Client: The target is an NlpE-like protein from Hymenobacteraceae, possibly a single domain of it, and the binder is an antibody Fv.

The target sequence is: MKYRLLTILLPLFLFSCNESKEFKKTKEESNKYISVEIDTLLENPSRFDGKYIEVSGILLYEFENVGLYKTRADANRKDSKNALWTDFEERLLPEEELEKLKNKKVIVRGQVNSESKGHLMQFAGTLEKVDYLKY

The starting design is: VH: QVQLVQSGAEVKKPGASVKVSCKASGYTFTDYLINWVRQAPGQGLEWMGWINLRNGLTDYAQKVQGRVTMTADTSTSTAYMDLRSLRSDDTAVYYCARGGYGEAMIEMEVWGQGTTVTVSS VL: DIVMTQTPLSLSVTPGQPASISCKSSQSLVFSGHYTYLYWYLQKPGQPPQLLIYEVSKRVSGVPDRFSGSGSGTDFTLKISRVEAEDVGIYYCMQSFSNSFTFGQGTKVEIK

Backbone model:
Amino acid sequence: MKYRLLTILLPLFLFSCNESKEFKKTKEESNKYISVEIDTLLENPSRFDGKYIEVSGILLYEFENVGLYKTRADANRKDSKNALWTDFEERLLPEEELEKLKNKKVIVRGQVNSESKGHLMQFAGTLEKVDYLKY
Amino acid sequence: QVQLVQSGAEVKKPGASVKVSCKASGYTFTDYLINWVRQAPGQGLEWMGWINLRNGLTDYAQKVQGRVTMTADTSTSTAYMDLRSLRSDDTAVYYCARGGYGEAMIEMEVWGQGTTVTVSS
Amino acid sequence: DIVMTQTPLSLSVTPGQPASISCKSSQSLVFSGHYTYLYWYLQKPGQPPQLLIYEVSKRVSGVPDRFSGSGSGTDFTLKISRVEAEDVGIYYCMQSFSNSFTFGQGTKVEIK
Repeated sequence: MKYRLLTILLPLFLFSCNESKEFKKTKEESNKYISVEIDTLLENPSRFDGKYIEVSGILLYEFENVGLYKTRADANRKDSKNALWTDFEERLLPEEELEKLKNKKVIVRGQVNSESKGHLMQFAGTLEKVDYLKY
Repeated sequence: QVQLVQSGAEVKKPGASVKVSCKASGYTFTDYLINWVRQAPGQGLEWMGWINLRNGLTDYAQKVQGRVTMTADTSTSTAYMDLRSLRSDDTAVYYCARGGYGEAMIEMEVWGQGTTVTVSS
Repeated sequence: DIVMTQTPLSLSVTPGQPASISCKSSQSLVFSGHYTYLYWYLQKPGQPPQLLIYEVSKRVSGVPDRFSGSGSGTDFTLKISRVEAEDVGIYYCMQSFSNSFTFGQGTKVEIK
């Protein structure tokens, strides 16, 4: 009597591991930030004026155009009415990490200033004192 | 080719107004800013303000705040600078210059040829 | 307003010799700890200004490499390694850090 051992050869896939990275300034309790959807924030930024928030969006990091955009399409068109001018605290990120962030979905924490339309008054508002970024 | 072509020279009396035009071509007009910069005879450059053509917002230099209005007509791709209550020290060459939006992202790279405004009694 | 102070206000340079122009801002021009909103313009006699340098040190396409910008924060320098006759004119620094732009007073460069 012959029994055949069935050997199942599974294909080995090599995956590129792009790990999530987190950058923060150690100075304040993170739990003072409220989580806000970017759509809600952009509909009425004045509701959140002066508030410390956490928000996700598409980061564009370019000369004279540093903004957190609602969608990738908005970022690609530089449709800044659907974005917040984003002012990072000094030395939050190394320069080499900044080069990786163009058109990336990120989570940031900062203070809303709805009366500032940002650089050249092109944005819906400003996110100031940004001291946290994750992607 | 990106171009800014300005209206011709003007001679005005004190107390009058002047409106200088700046016609743009070779790019999407509403995606950029237009700056206005003036230069009195033998003097340096003086920024007067800009108009953001995406949203119509303006920012003016304090020295001309209250006397200047910057507008645009998007149907003709033309920006305007209206300076009121003219004084002799408003005698200058007035330039328009495109702001750095879109692909360029560089401020005042393209300038008009200048418009001479003379204010004399 | 951010005050931009240039020194010297006038330079007389022997052809082929270097020139150096200082620009100091009344406050830092650095945004987000990364981008510095500092520009250099040249106005040749009878012409509109032309952009030479943006973001402190980046030459606009077609600008000769004898022009170099440097500096950080509030202190900036434009250097011309070998002044040529075509470099005659008035040089201005400018800031776009605030939404209310300002120019330096200008530095007139002449050939002696």

What is the site like?

Consultant: It spans strands, loops and a helical stretch, mixing aromatic, aliphatic and charged side chains. All structures and binding effects here are model predictions, not experimental findings. H: and L: mark the binder's heavy and light chains, target residues have no prefix, and numbering is sequential along each chain. Each round is compared with the parent, the best design so far.

Client: The first replacement is L:Ser32Tyr, in CDR-L1. The serine hydrogen-bonds to Asp87 and the backbone of Thr86 and Phe88, and rests against Phe88. What happens?

Consultant: It is predicted to weaken binding greatly. No reliable pose emerges, so the new contacts are unknown, but a ring probably cannot fit where serine sits so near the target backbone.

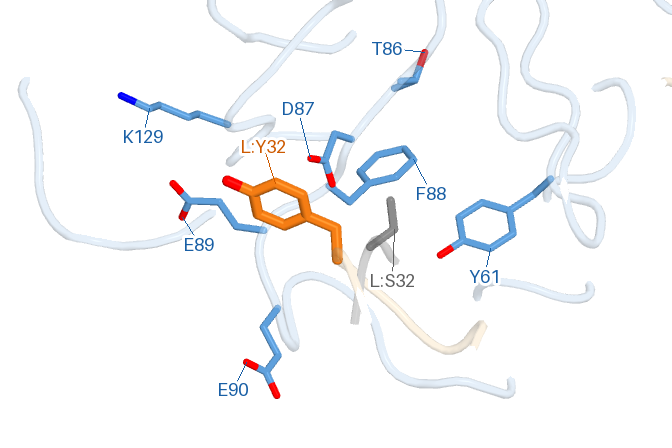
L:Ser32Tyr is laid onto the parent's pose, with the old side chain gray, the new one orange and target residues, including Thr86, Asp87 and Phe88, blue. In every panel, a dashed line is a polar contact in that particular model; the text counts only contacts that most of the models share.

Client: What about H:Arg54Val, in CDR-H2? The arginine hydrogen-bonds to Ser80 and the Lys78 backbone.

Consultant: The predicted effect is strongly negative. This variant cannot be placed with confidence either. Valine is short and has no side-chain donor, so it presumably cannot replace those bonds.

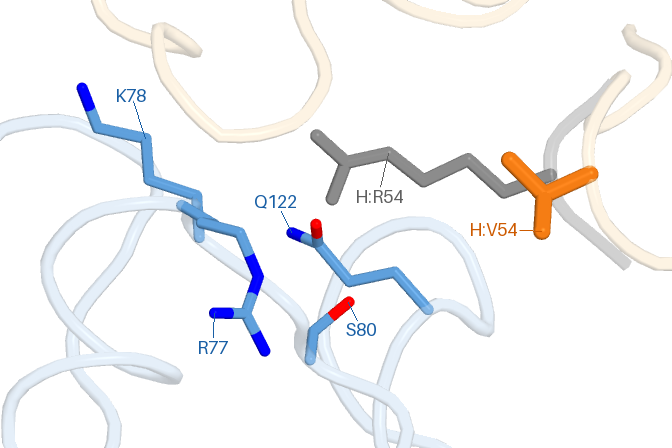
H:Arg54Val is overlaid on the parent's pose near Arg77, Lys78 and Ser80.

Client: Next, L:Ser32Met comes with L:Tyr35Ile. The serine bonds to the Thr86 to Phe88 stretch, while the CDR-L1 tyrosine lies against Tyr61, Glu62, Phe63 and Val66 and hydrogen-bonds to the Tyr61 backbone.

Consultant: Together they are predicted to weaken binding sharply, so the starting design remains the parent. The pose is uncertain; losing either the small polar side chain or the broad ring could be responsible.

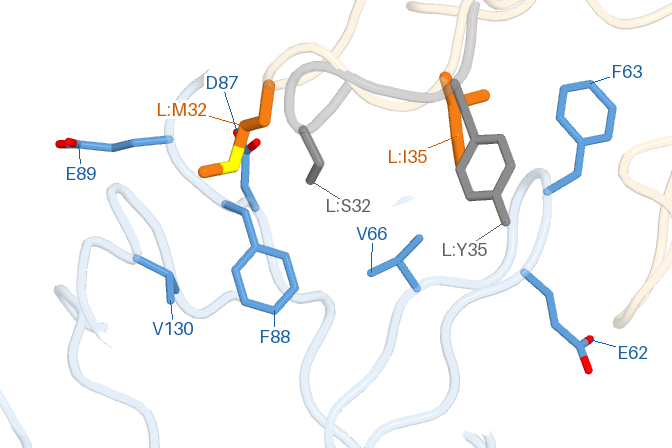
L:Ser32Met and L:Tyr35Ile are overlaid on the parent's pose beside Phe63, Val66, Asp87 and Phe88.

Client: And H:Ile106Ala with L:Tyr37Phe? The CDR-H3 isoleucine has no lasting target contact. The CDR-L1 tyrosine meets Phe63, Glu64 and His119 and hydrogen-bonds to the Glu64 backbone.

Consultant: The predicted effect is positive, and this becomes the parent. L:Phe37 keeps the same neighbours without the hydrogen bond, while H:Ala106 makes no consistent contact in this round. The ring seems to be enough, though neither replacement can take the credit alone.

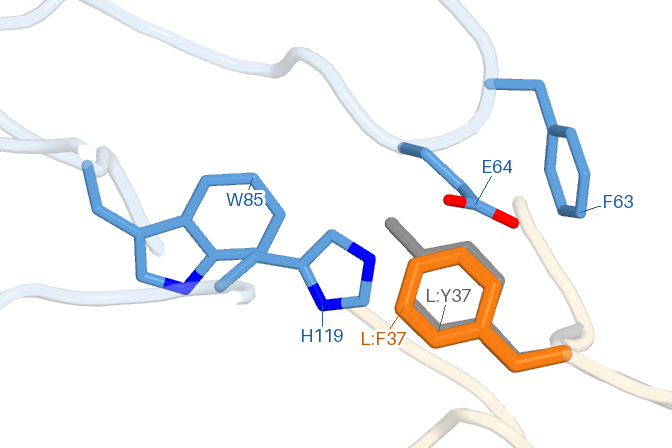
L:Tyr37Phe is shown with Phe63, Glu64, Trp85 and His119.

Client: In this parent, L:Ser96 in CDR-L3 only grazes Glu64 and His119. How does L:Ser96Thr fare?

Consultant: It is predicted to strengthen binding and is carried forward. Threonine merely brushes His119, so the contacts do not explain the gain. Its extra methyl group might help settle the loop.

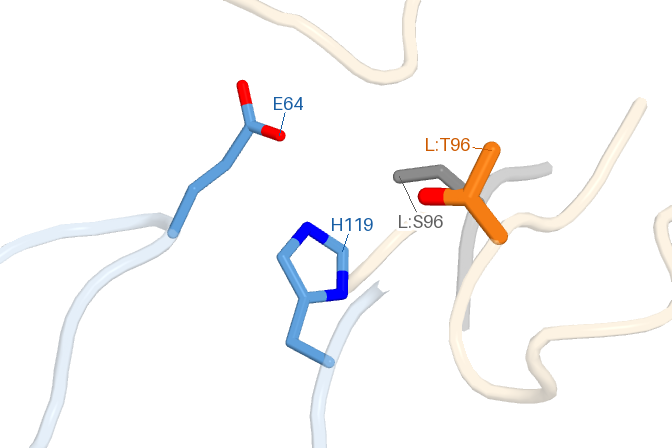
L:Ser96Thr appears beside Glu64 and His119.

Client: What of L:Tyr35Phe? That tyrosine still covers Tyr61, Glu62, Phe63 and Val66 and bonds to the Tyr61 backbone.

Consultant: Here the predicted effect is positive, giving a new parent. The ring keeps its packing, although the backbone bond goes, as does a bond from L:His34 to Glu95. Burying a hydroxyl means stripping away water, and its hydrogen bond may not repay that cost here.

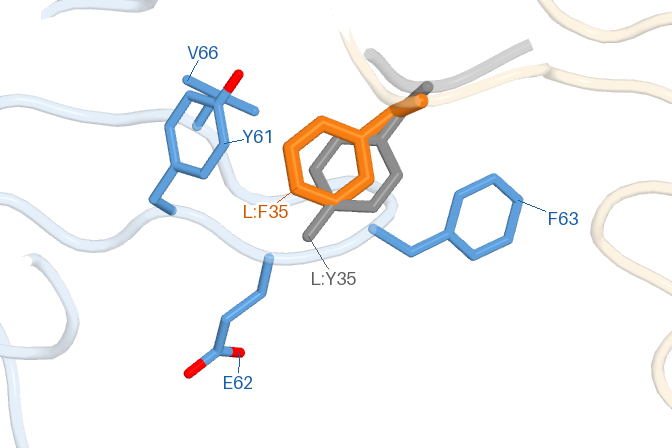
L:Tyr35Phe is shown among Tyr61, Glu62, Phe63 and Val66.

Client: Now L:Gly33Phe is paired with L:Phe35Ala. The glycine lightly touches Tyr61 and Phe88, and the phenylalanine covers the patch just described.

Consultant: The pair is predicted to weaken binding greatly. L:Phe33 reaches Phe88, Glu89, Glu90, Arg91 and Leu93, but L:Ala35 hardly meets Tyr61 and Phe63, and H:Leu57 loses Met121. The new ring may not make up for the missing one, or the loop may need glycine's flexibility.

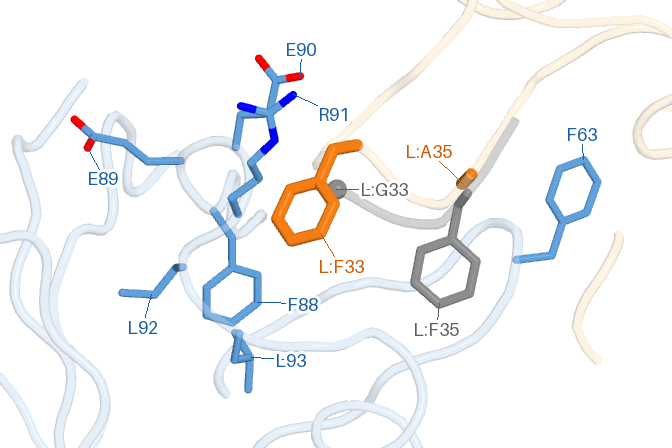
L:Gly33Phe and L:Phe35Ala are drawn with Phe63 and the stretch from Phe88 to Leu93.

Client: H:Thr58, in CDR-H2, has only a glancing contact with Met121. What does H:Thr58Ser do?

Consultant: Predicted binding is essentially unchanged, and the parent stays. Serine touches Met121 just as faintly, suggesting that the methyl group contributes little.

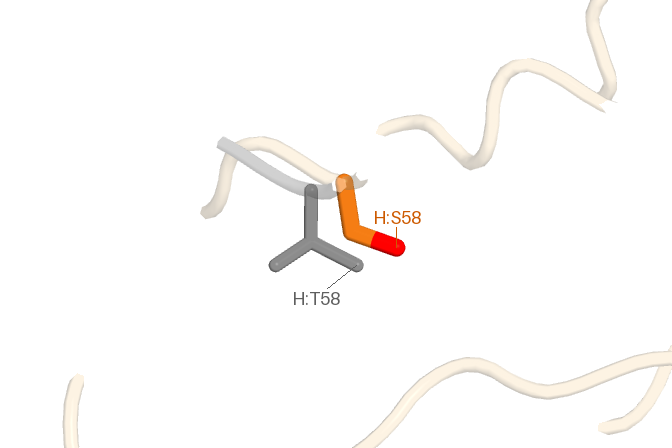
H:Thr58Ser is shown with no target residue near enough to draw.

Client: How about L:Phe31Lys with L:Asn99Phe? The CDR-L1 phenylalanine sits against Val66, Trp85, Thr86 and Asp87, and the CDR-L3 asparagine hydrogen-bonds to the backbone of Gly118 and Leu120.

Consultant: Their predicted effect is strongly negative. L:Lys31 only skims Trp85, Asp87 and His119, while L:Phe99 trades the backbone bonds for contact with Met121. Lost packing and lost hydrogen bonding may both contribute.

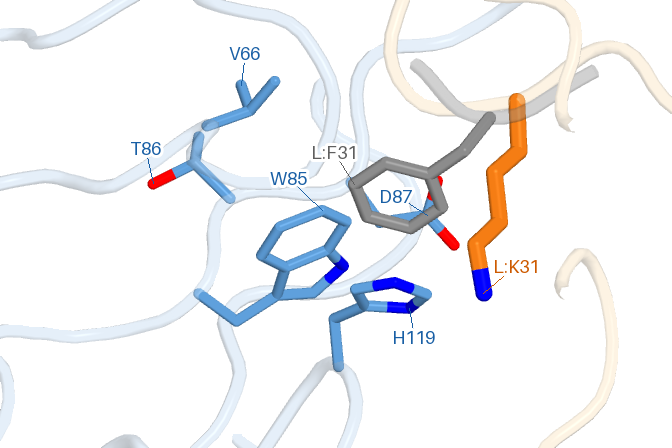
L:Phe31Lys is shown near Val66, Trp85, Asp87 and His119.

Client: And L:Phe31Met alone, replacing that same ring against Val66, Trp85, Thr86 and Asp87?

Consultant: Methionine is predicted to weaken binding. It retains only Trp85 and Asp87, and neighbouring L:Ser32 loses its bonds to Thr86 and Asp87. A flexible chain probably supports this loop less well than a flat ring.

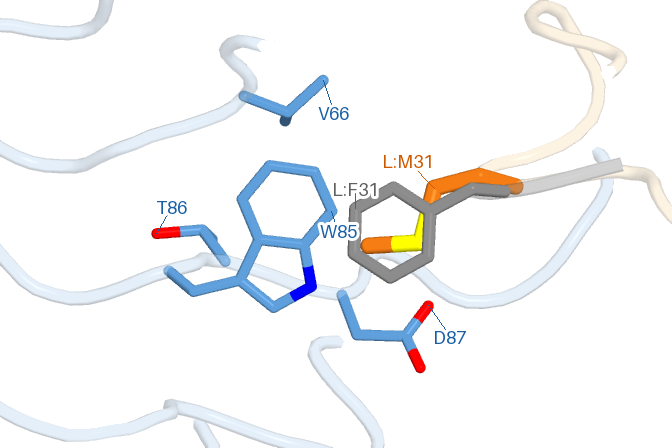
L:Phe31Met appears with Val66, Trp85, Thr86 and Asp87.

Client: Another round combines L:Ser32Asn and L:Asn99Thr. The serine now touches Val66, bonds to the Thr86 and Phe88 backbone, and uses its own backbone to bond with Tyr61 and Asp87. The asparagine holds the Gly118 and Leu120 backbone.

Consultant: A large negative effect is predicted. L:Asn32 lies against Asp87 and Phe88 but bonds only to the Phe88 backbone, and L:Thr99 just contacts Met121. Polarity alone seems insufficient, since bonding to a backbone takes the proper reach and angle.

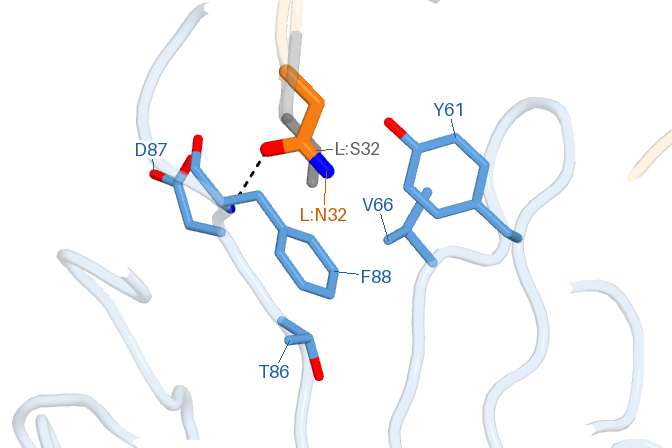
L:Ser32Asn is drawn with Tyr61, Val66, Thr86, Asp87 and Phe88.

Client: L:His34, in CDR-L1, nestles against Tyr61, Glu95 and Leu98 and bonds to the Leu93 backbone. What follows from L:His34Gly?

Consultant: It is predicted to weaken binding severely. Glycine scarcely reaches Tyr61 and Glu95, and the Leu93 and Leu98 contacts vanish. The histidine ring likely anchors the loop to the helical part of the site.

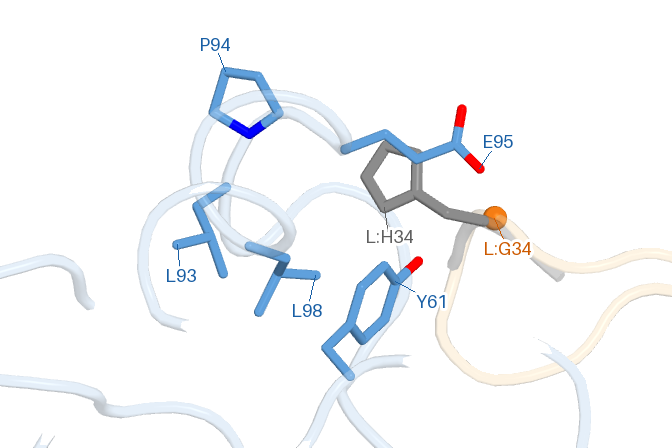
L:His34Gly is shown beside Tyr61, Leu93, Glu95 and Leu98.

Client: What about H:Leu33Met with L:Ser32Lys? The CDR-H1 leucine touches Leu120, and the serine has its network with Tyr61, Val66 and Thr86 to Phe88.

Consultant: The predicted effect is negative and large. H:Met33 still touches Leu120, though H:Asn52 loses its bond there. L:Lys32 forms a salt bridge with Asp87 in place of the whole network. That looks a poor exchange, consistent with the other L:Ser32 variants, but the methionine may share the blame.

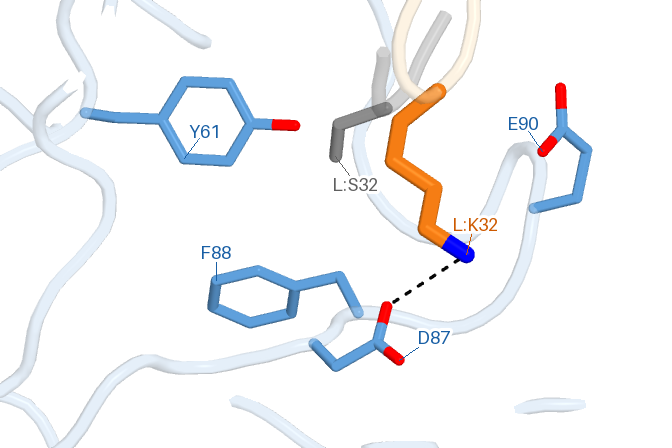
L:Ser32Lys is shown near Tyr61, Asp87, Phe88 and Glu90, with the parent laid onto the variant's pose.

Client: L:Phe31Tyr adds a hydroxyl to the ring facing Val66, Trp85, Thr86 and Asp87. What is the result?

Consultant: This replacement is predicted to weaken binding. Tyrosine keeps the packing and adds hydrogen bonds to Trp85 and the Thr86 and Asp87 backbone, but L:Ser32 loses its Val66 contact and its bond to Asp87. The new bonds may not offset burying the hydroxyl and disturbing the serine.

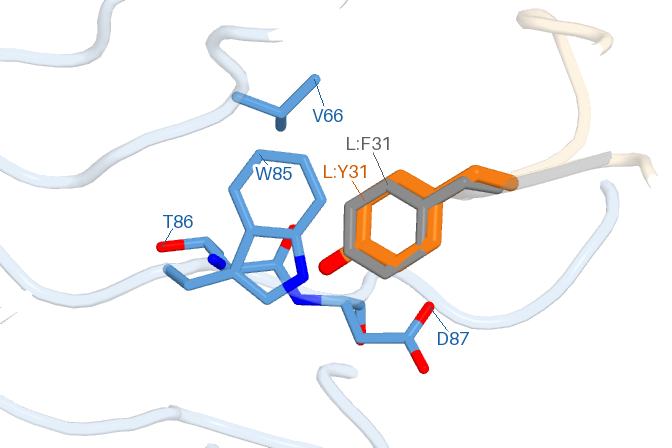
L:Phe31Tyr is drawn against Val66, Trp85, Thr86 and Asp87.

Client: And L:Phe37Ser with L:Asn99Asp? The ring contacts Phe63, Glu64 and His119, and the amide bonds to the Gly118 and Leu120 backbone.

Consultant: They are predicted to weaken binding greatly. L:Ser37 only grazes Phe63, and L:Asp99 keeps the Leu120 bond but loses Gly118. Serine probably leaves a gap, and aspartate lacks the amide's donor group; their shares cannot be separated.

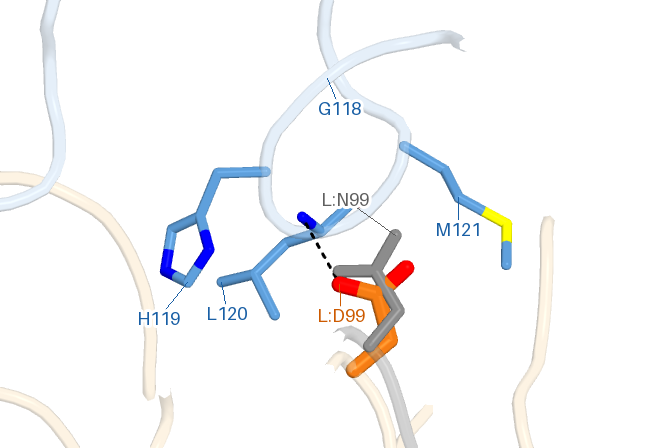
L:Asn99Asp appears with Gly118, His119, Leu120 and Met121.

Client: Which design is best overall?

Consultant: The one carrying H:Ile106Ala, L:Tyr37Phe, L:Ser96Thr and L:Tyr35Phe. Together they are predicted to strengthen binding greatly over the start, with a confidently modelled interface.

Its sequence is: VH: QVQLVQSGAEVKKPGASVKVSCKASGYTFTDYLINWVRQAPGQGLEWMGWINLRNGLTDYAQKVQGRVTMTADTSTSTAYMDLRSLRSDDTAVYYCARGGYGEAMAEMEVWGQGTTVTVSS VL: DIVMTQTPLSLSVTPGQPASISCKSSQSLVFSGHFTFLYWYLQKPGQPPQLLIYEVSKRVSGVPDRFSGSGSGTDFTLKISRVEAEDVGIYYCMQTFSNSFTFGQGTKVEIK

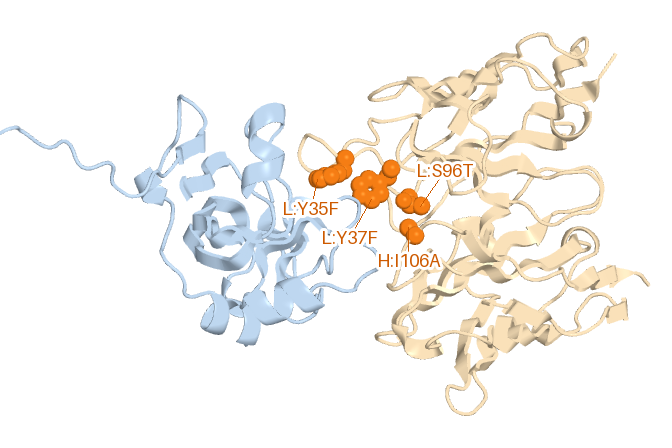
The whole final complex shows the target in pale blue and the binder in pale orange, with side chains that differ from the start as orange spheres.

Client: So what does this target want from a binder?

Consultant: The predictions favor a closely fitted CDR-L1, with phenylalanine at L:31, L:35 and L:37 covering the surface around Phe63, Val66 and Trp85. Phenylalanine outranks tyrosine at L:31 and L:35 despite tyrosine's extra hydrogen bonding; the evidence at L:37 comes only from paired replacements. They also favor a small serine at L:32 against the target backbone, histidine at L:34 and threonine at L:96.

Around Gly118 to Met121, the modelled interface uses backbone bonds from L:Asn99, H:Asn52 and H:Asn55, and hydrophobic packing from H:Leu33, H:Trp50, H:Leu57 and L:Phe101, though none is varied alone. In the final design, H:Ala106 also meets Glu64 and Leu120, and H:Glu103 forms a salt bridge with Lys78. Arginine is favored over valine at H:54, although its starting contacts do not persist.

The predictions argue against enlarging L:Ser32, removing the CDR-L1 rings, or adding a hydrogen bond or salt bridge at the expense of the existing fit.